Mutating a nanobody against 8-oxo-dGTP diphosphatase

The starting design was a 112-residue nanobody (VHH) modelled on the 8-oxo-dGTP diphosphatase of Planoprotostelium fungivorum. All structures and outcomes described here are computed predictions that have not been checked by experiment.

Target sequence: MTEIKDVVCAVVHQQNPFRILCTLRYPDAAAYPSCWEFPGGKVEKGETHQQALERECVEELGVRVIVDDVPSCWSFDGRTEMKEGVNYLYRLHFYWAKLADNQQEPRALESQELRWMEPSVMSSVTFCPGDEGFIIALQNMRPK

Starting nanobody sequence: EVQLVESGGGLVQAGGSLRLSCVASGITISDDVLAWYRQPPGNERDWVATIFSTKIAYADSVKGRFTVSRDNAKNTLYLQMNSLEPEDTATYYCWDFNDQIWGQGTLVTVSS

The predicted pose of the binder on its target:
Amino acid sequence: MTEIKDVVCAVVHQQNPFRILCTLRYPDAAAYPSCWEFPGGKVEKGETHQQALERECVEELGVRVIVDDVPSCWSFDGRTEMKEGVNYLYRLHFYWAKLADNQQEPRALESQELRWMEPSVMSSVTFCPGDEGFIIALQNMRPK
Amino acid sequence: EVQLVESGGGLVQAGGSLRLSCVASGITISDDVLAWYRQPPGNERDWVATIFSTKIAYADSVKGRFTVSRDNAKNTLYLQMNSLEPEDTATYYCWDFNDQIWGQGTLVTVSS
């Protein structure tokens, strides 16, 4: 009856300054039109979370990323959604990642826009529902 | 030096309870985003619960059985684990998101 769908999000970051790559959903998107989010998507059958993130970053940004070999830095259970008689619970998992090669130029292949954002400016735009907790956590991260 | 040190692990029978502690030193964790993770033998480290401000989120598998709390005066994060099952056997780690620091872990073994 209720099926869990794992969704992975890449927190693709750069230093000096600390910035994270964000994407803007299309204005005609079925869910959360014109909301900012992080690159990612559903984990497909047979994929690890790392494999799903690598695939999604190629599809959405045209880049290869290296996903940190550590547990997800942030997780939460999203809203349920009824589709074709099946009730889905989306579980989101956020992973630190970096561009595999800094010479790559990410492209908005499945979004209106890309933006490298410092956490301090993320509250000035509308992110997808559920991301607020993570954004506040990022804004409270201590520099090292 | 900043450290997180977990304690309270041990051997317990199924249906039993344990309380884990994570004591922080070198930082004050009173308003930090803190989490518990666990690593079952032979498996990857997996999320258990997160506490930030007044909000606590739990993985579905532990809801209703585990409770996270924080004692700011003792600079300590707790995990109360009730109704333990053999599947809860793991090394439990605390995590401070703000400083990106892991503890060293404490082993919990739940026997049937």
């Amino acid at each position: 009856m209720t099926e869990i769908k794992d969704v992975v999000c890449a927190v693709v970051h750069q230093q000096n300054p600390f910035r994270i790559l964000c994407t803007l959903r299309y204005p005609d998107a079925a869910a959360y039109p014109s909301c900012w989010e992080f690159p990612g998507g559903k984990v497909e059958k047979g994929e690890t979370h790392q494999q799903a993130l690598e695939r999604e970053c190629v599809e959405e940004l045209g880049v290869r990323v290296i996903v940190d070999d550590v547990p997800s830095c942030w997780s939460f259970d999203g809203r349920t959604e009824m589709k074709e008689g099946v009730n889905y619970l989306y579980r989101l998992h956020f992973y630190w990642a970096k561009l595999a090669d800094n010479q790559q130029e990410p492209r908005a292949l499945e979004s209106q826009e890309l933006r490298w954002m410092e956490p301090s400016v993320m509250s000035s735009v509308t992110f997808c529902p559920g991301d607020e907790g993570f954004i506040i956590a990022l804004q409270n991260m201590r520099p090292k | 030096e900043v450290q997180l040190v977990e304690s309270g692990g041990g051997l317990v029978q199924a249906g039993g309870s344990l309380r884990l502690s994570c004591v922080a030193s070198g930082i004050t964790i009173s308003d930090d985003v803190l989490a518990w993770y666990r690593q079952p033998p032979g498996n990857e480290r997996d999320w258990v619960a997160t506490i930030f401000s007044t909000k606590i989120a739990y993985a579905d598998s532990v809801k209703g059985r585990f409770t996270v709390s924080r004692d700011n005066a003792k600079n300590t994060l707790y995990l109360q684990m009730n109704s333990l099952e053999p599947e809860d056997t793991a090394t439990y780690y605390c995590w401070d998101f703000n400083d990106q620091i892991w503890g060293q872990g404490t082993l919990v073994t739940v026997s049937s």

Residues are numbered sequentially along each chain, without an antibody numbering scheme. The nanobody sat across a target strand carrying Cys73, Trp74 and Ser75, a helix running through Phe134 and Ala137, and the loop that follows it. From CDR3, Phe97 lay among nonpolar target side chains, Gln100 met target Trp96, and Asn98 and Asp99 engaged target Arg142. From CDR1, Asp32 also paired with Arg142, while Val33 rested on target Trp74 and Ala137. Thr50 and Phe52 of CDR2 touched target Trp74 and Ile136 respectively, and framework residues covered the target from Pro71 to Ser75. At each step, a script mutated the running best, which at first was this design.

Step 1. D99T was predicted to impair binding severely. Asp99 in CDR3 had lain against target Arg142 and formed a salt bridge with it, whereas the threonine variant had no reliable pose. Threonine can hydrogen-bond but carries no charge, so the loss of the ion pair was the likely cause. The starting design was kept.

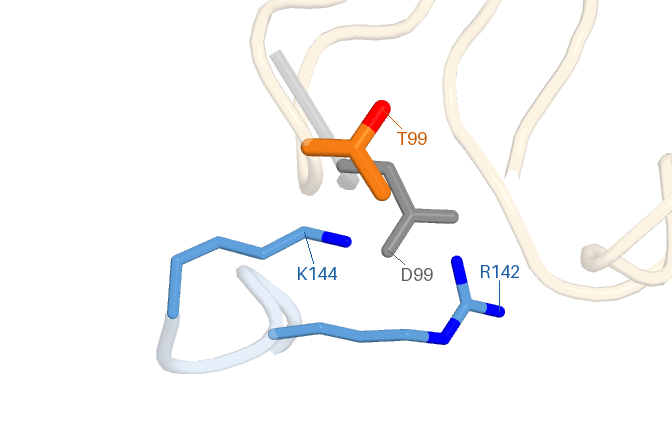
D99T is overlaid on the earlier design's pose near target Arg142 and Lys144, with the old side chain gray, the new one orange and target residues blue. Here and below, any dashes link polar atoms that lie close in one sampled model; the text goes by what most predictions agree on, which may be fewer bonds.

Step 2. Y58G+F97M scored far below the running best and was dropped. Tyr58 in CDR2 had only grazed target Asp77, but Phe97 had contacted target Cys73, Phe134, Ala137, Leu138 and Met141. The variant could not be placed with confidence. A flexible methionine may fill that hollow less well than a flat ring, although the glycine could also have unsettled CDR2.

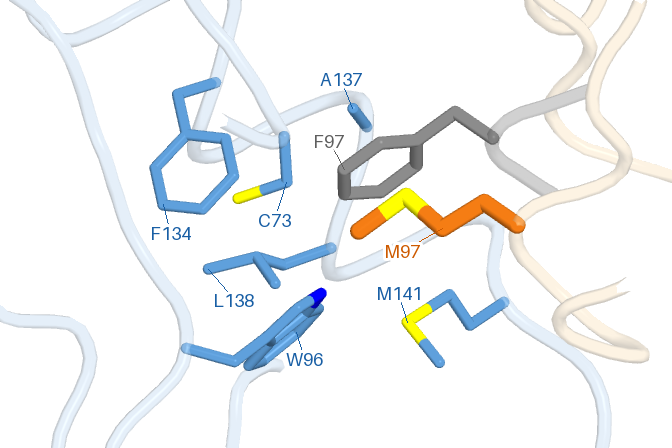
F97M is shown among target Cys73, Trp96, Phe134, Ala137, Leu138 and Met141.

Step 3. With D32G, predicted affinity fell sharply. Glycine removed the carboxylate through which CDR1 had paired with target Arg142, and no dependable pose remained. Together with step 1, this suggested that the arginine needed both of its acidic partners, though extra loop flexibility may have contributed. The running best did not change.

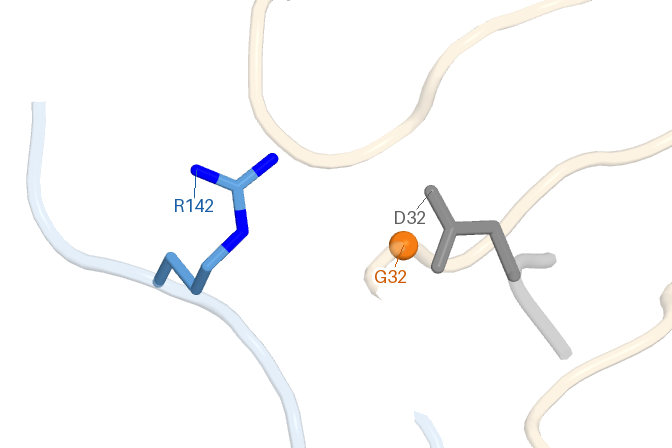
D32G is shown beside target Arg142.

Step 4. F52Y+Y58R was superior by the score and became the running best. Phe52 in CDR2 had touched Ile136 on the target helix, and Tyr52 reached Gly133 as well. Arg58 made no lasting target contact in place of the tyrosine's faint one with Asp77. Elsewhere, binder Trp95 began to pack against target Cys73. Broader coverage of the helix was a plausible source of the gain, but neither mutation was tested alone.

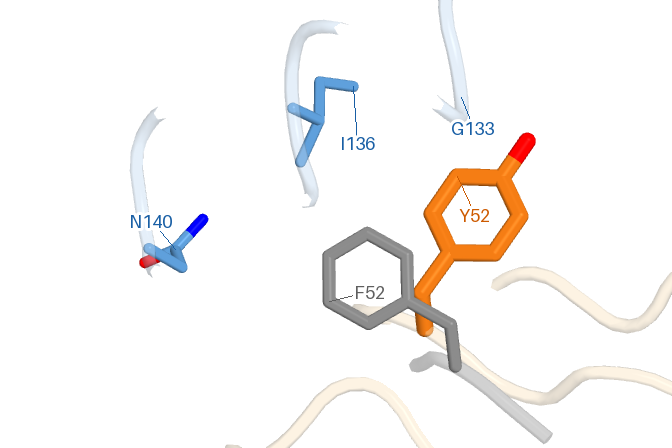
F52Y is shown with target Gly133, Ile136 and Asn140.

Step 5. The predicted effect of Q100F was strongly negative, and it was not kept. Gln100 in CDR3 had packed against target Trp96 and Met141 while hydrogen-bonding to the tryptophan. Phenylalanine retained both packing contacts but could not make the bond, and binder Asn98 also stopped packing against target Arg142. The position appeared to need a polar group more than extra hydrophobic surface.

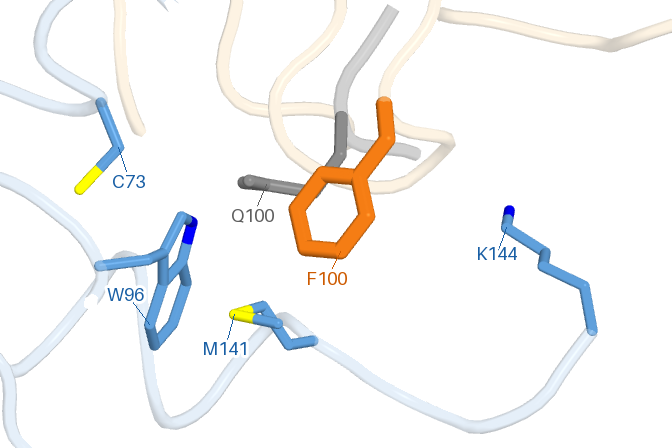
Q100F is shown with target Cys73, Trp96, Met141 and Lys144.

Step 6. F97Y was far inferior by the score and was discarded. In the running best, Phe97 was surrounded by target Cys73, Trp74, Phe134, Ala137, Leu138 and Met141. One added hydroxyl was enough to leave the model without a confident placement. The hollow probably offered neither room for that group nor a partner to compensate for burying it.

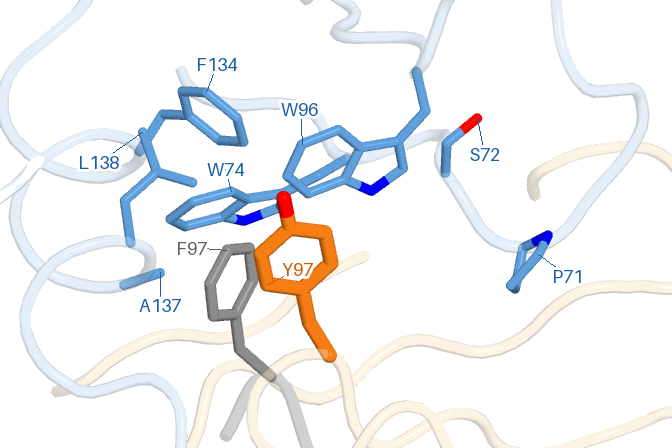
F97Y is shown with target Pro71, Ser72, Trp74, Trp96, Phe134, Ala137 and Leu138.

Step 7. D32N+Y52F lowered predicted affinity steeply, so the running best stood. Asn32, similar in shape to aspartate but neutral, made no steady contact where there had been a salt bridge to target Arg142. Phe52 kept target Ile136 but lost Gly133, and binder Asn98 no longer packed against Arg142. The missing charge fitted step 3, but its cost could not be separated from that of the reversal at position 52.

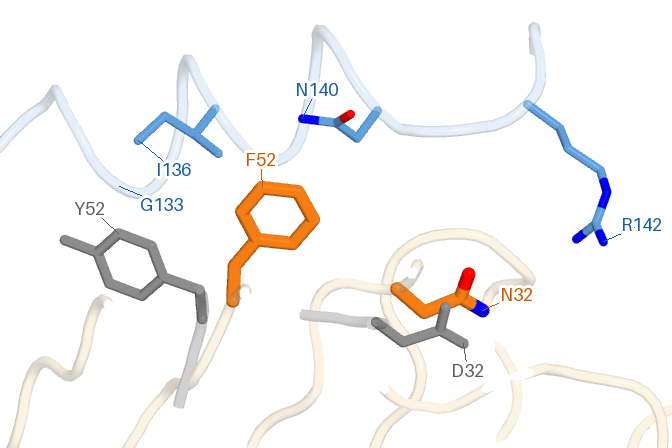
Y52F and D32N are shown with target Gly133, Ile136, Asn140 and Arg142.

Step 8. Y52V+D99N was predicted to impair binding greatly and was set aside. No trustworthy pose replaced the one in which Tyr52 covered target Gly133 and Ile136 and Asp99 paired with target Arg142. Valine has much less reach than tyrosine, and asparagine is uncharged. In light of step 1, the lost charge might have sufficed to explain the result.

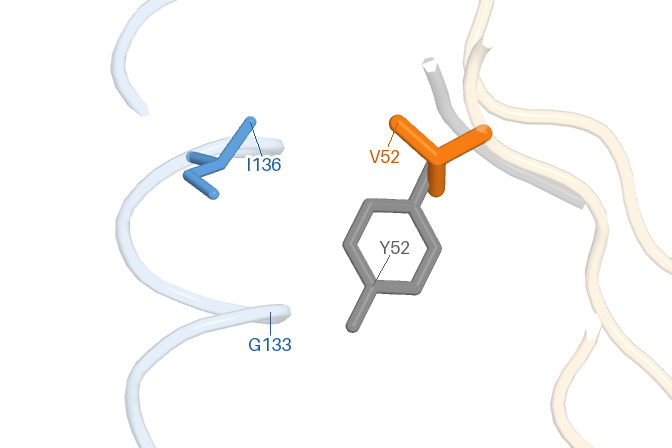
Y52V is overlaid on the earlier design's pose beside target Gly133 and Ile136.

Step 9. Y52T+F97I scored well below the running best, which was retained. The pair removed two aromatic rings, one lying on target Gly133 and Ile136 and the other in the hollow by target Phe134 and Leu138. The resulting pose was uncertain. Isoleucine is hydrophobic, but its branched shape may have been a poor substitute for the ring, and threonine may have been too short to cover the helix.

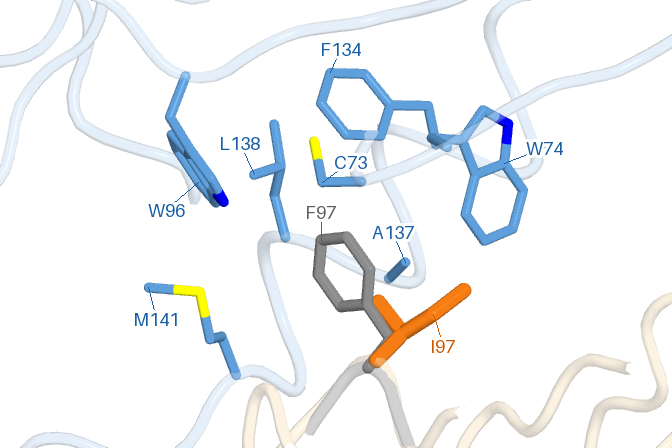
F97I is overlaid on the earlier design's pose among target Cys73, Trp74, Trp96, Phe134, Ala137, Leu138 and Met141.

Step 10. For Y52R+N98H, the predicted effect was heavily negative, and neither mutation was carried forward. Asn98 in CDR3 had hydrogen-bonded to the backbones of target Asn140 and Arg142 and packed against both residues. Histidine added bulk there, while arginine replaced the ring on target Gly133 and Ile136 with a flexible, charged chain. With no settled pose, either mutation could have been responsible.

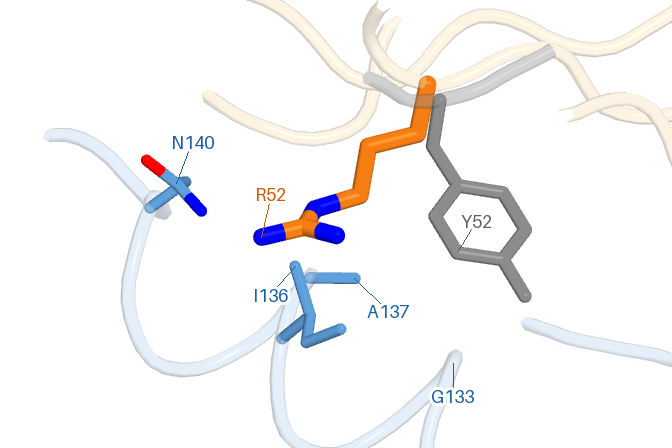
Y52R is overlaid on the earlier design's pose near target Gly133, Ile136, Ala137 and Asn140.

Step 11. V33S raised predicted affinity by a large margin and became the running best. Val33 in CDR1 had touched target Trp74 and Ala137, whereas Ser33 touched only Trp74. Elsewhere, binder Lys55 gained a salt bridge to target Glu132 and binder Phe97 reached target Trp96, while Asn98 lost its packing against Arg142. The serine's own contacts did not explain the gain. Its smaller side chain may have let the neighboring loops settle more favorably.

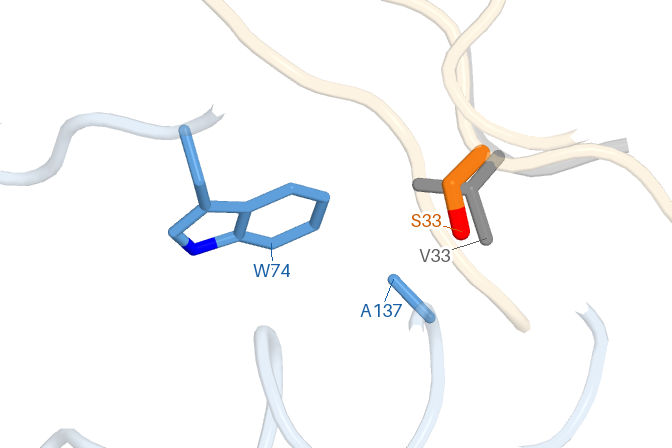
V33S is shown with target Trp74 and Ala137.

Step 12. N98S left predicted affinity essentially unchanged and was not adopted. Ser98 lost the hydrogen bond to the backbone of target Asn140 but kept the main-chain bond with target Arg142, and binder Ser33 picked up target Ala137. The asparagine side chain therefore seemed dispensable, perhaps because a bond between two backbones does not require it.

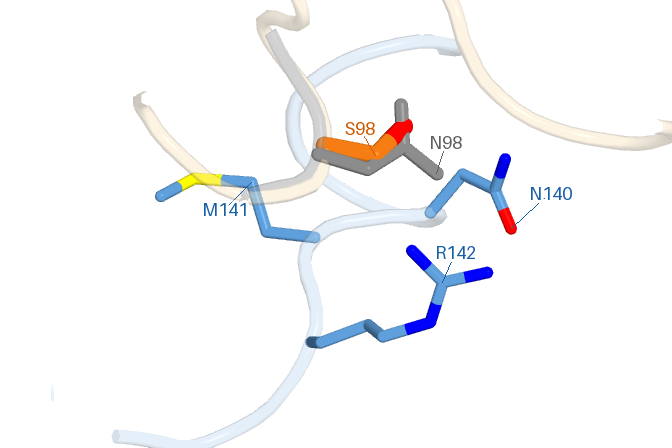
N98S is shown with target Asn140, Met141 and Arg142.

Step 13. D32R+N98R was markedly inferior by the score and was rejected. Asp32 had formed a salt bridge with target Arg142, and Asn98 had bonded to the target backbone at Asn140 and Arg142. The variant brought two long, positive side chains to this already positive spot and yielded no credible pose. Repulsion and crowding were both plausible, on top of the lost ion pair.

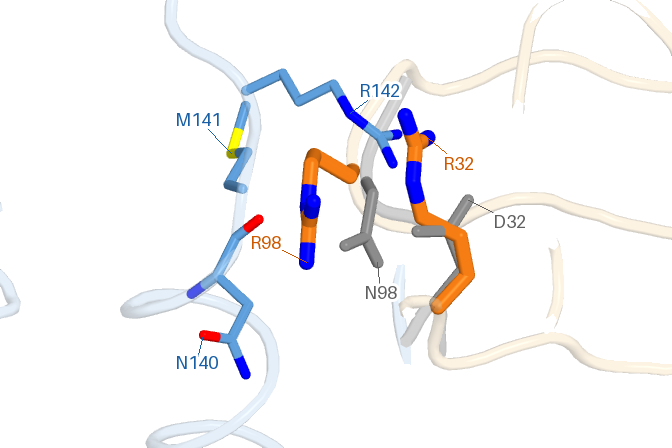
N98R and D32R are overlaid on the earlier design's pose near target Asn140, Met141 and Arg142.

Step 14. Predicted affinity dropped a long way with S33R+D99S, leaving the running best in place. Ser33 had rested on target Trp74 and Asp99 had paired with target Arg142, but the variant's position was unresolved. Arginine may have been too large for a site where serine had outscored valine. However, Ser99 also removed the charge implicated in step 1, so the arginine's share was unknown.

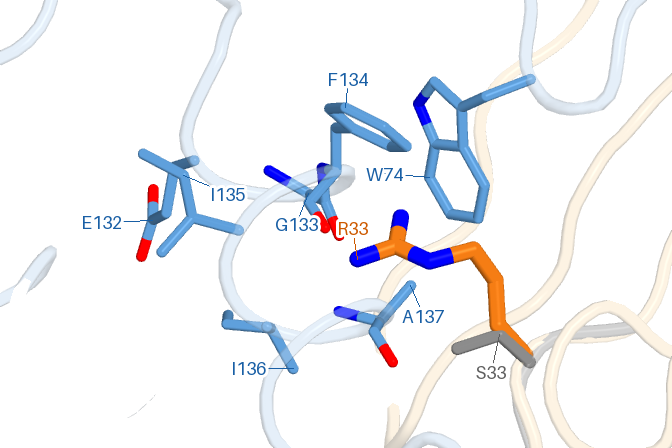
S33R is overlaid on the earlier design's pose near target Trp74 and the stretch from Glu132 to Ala137.

Step 15. F97H+D99A scored far below the running best and was not retained. Histidine put a smaller, polar ring into the hollow lined by target Trp74, Trp96, Phe134 and Leu138, and alanine could not form the salt bridge to target Arg142. No convincing pose emerged. Both positions had already proved sensitive to single mutations, so either change could have accounted for the fall.

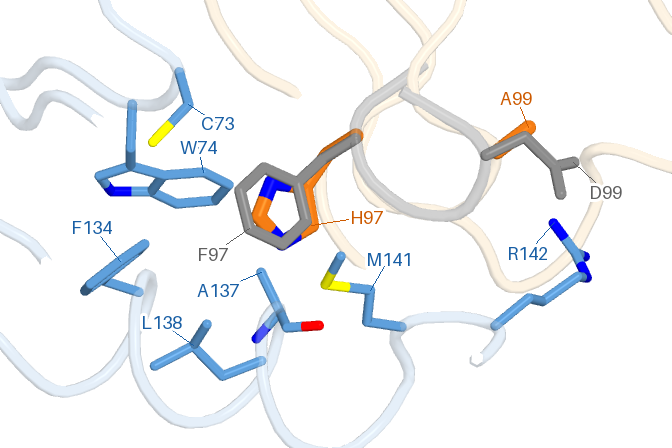
F97H and D99A are overlaid on the earlier design's pose with target Cys73, Trp74, Phe134, Ala137, Leu138, Met141 and Arg142.

Step 16. The predicted effect of A59G was neutral, and the running best was kept. Ala59 in CDR2 had only brushed target Asp77 and Arg91, and glycine did the same. A methyl group at this edge of the interface apparently contributed little.

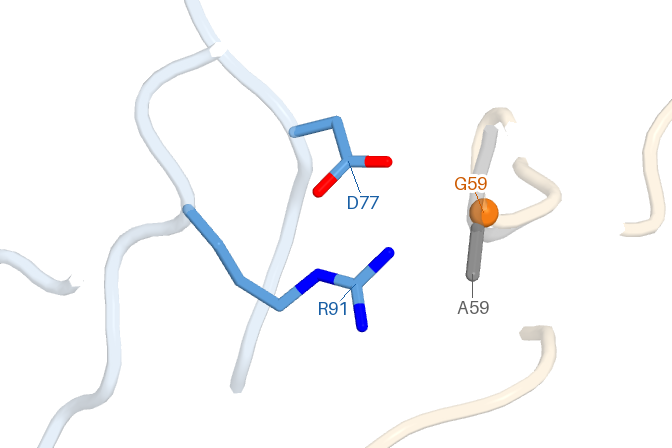
A59G is shown with target Asp77 and Arg91.

The best design overall was that of step 11, carrying V33S+F52Y+Y58R. It scored far above the starting design, and its interface was predicted with confidence. In that model, framework Asp46 also formed a salt bridge with target Arg91, framework Asp60 met target Asp77 and Leu89, and binder Trp95 hydrogen-bonded to the backbone of target Cys73.

Final nanobody sequence: EVQLVESGGGLVQAGGSLRLSCVASGITISDDSLAWYRQPPGNERDWVATIYSTKIARADSVKGRFTVSRDNAKNTLYLQMNSLEPEDTATYYCWDFNDQIWGQGTLVTVSS

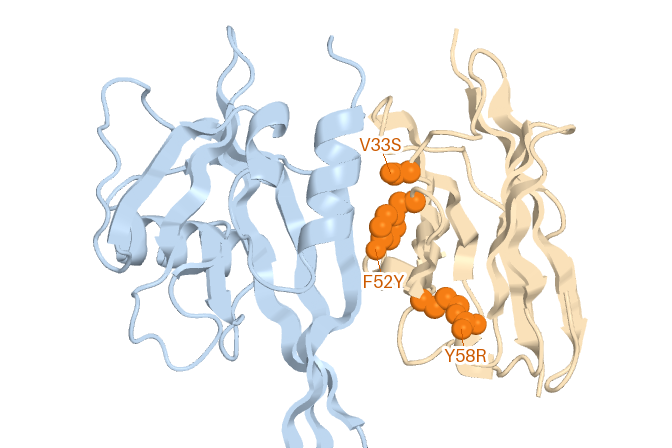
The whole final complex is shown with the target pale blue, the binder pale orange and the side chains that differ from the start as orange spheres.

For this target, the predictions favored a nonpolar anchor flanked by specific polar contacts. Binder position 97 was best as phenylalanine, filling the hollow between the target's strands and helix. Target Arg142 called for aspartates at binder positions 32 and 99, and target Trp96 for a hydrogen-bonding partner such as Gln100. A small serine at position 33 was preferred beside target Trp74 and came with a salt bridge from binder Lys55 to target Glu132. Tyrosine at position 52 appeared to suit the helix surface at Gly133 and Ile136, although it was introduced only together with Arg58. Serine at 98 and glycine at 59 were tolerated without benefit.

The predictions argued against neutralizing either aspartate, adding a hydroxyl to Phe97, or exchanging the amide of Gln100 for a nonpolar ring. On weaker evidence from paired mutations, they also disfavored other replacements of Phe97, short or charged residues at 52, and bulky or positive side chains at 32, 33 and 98.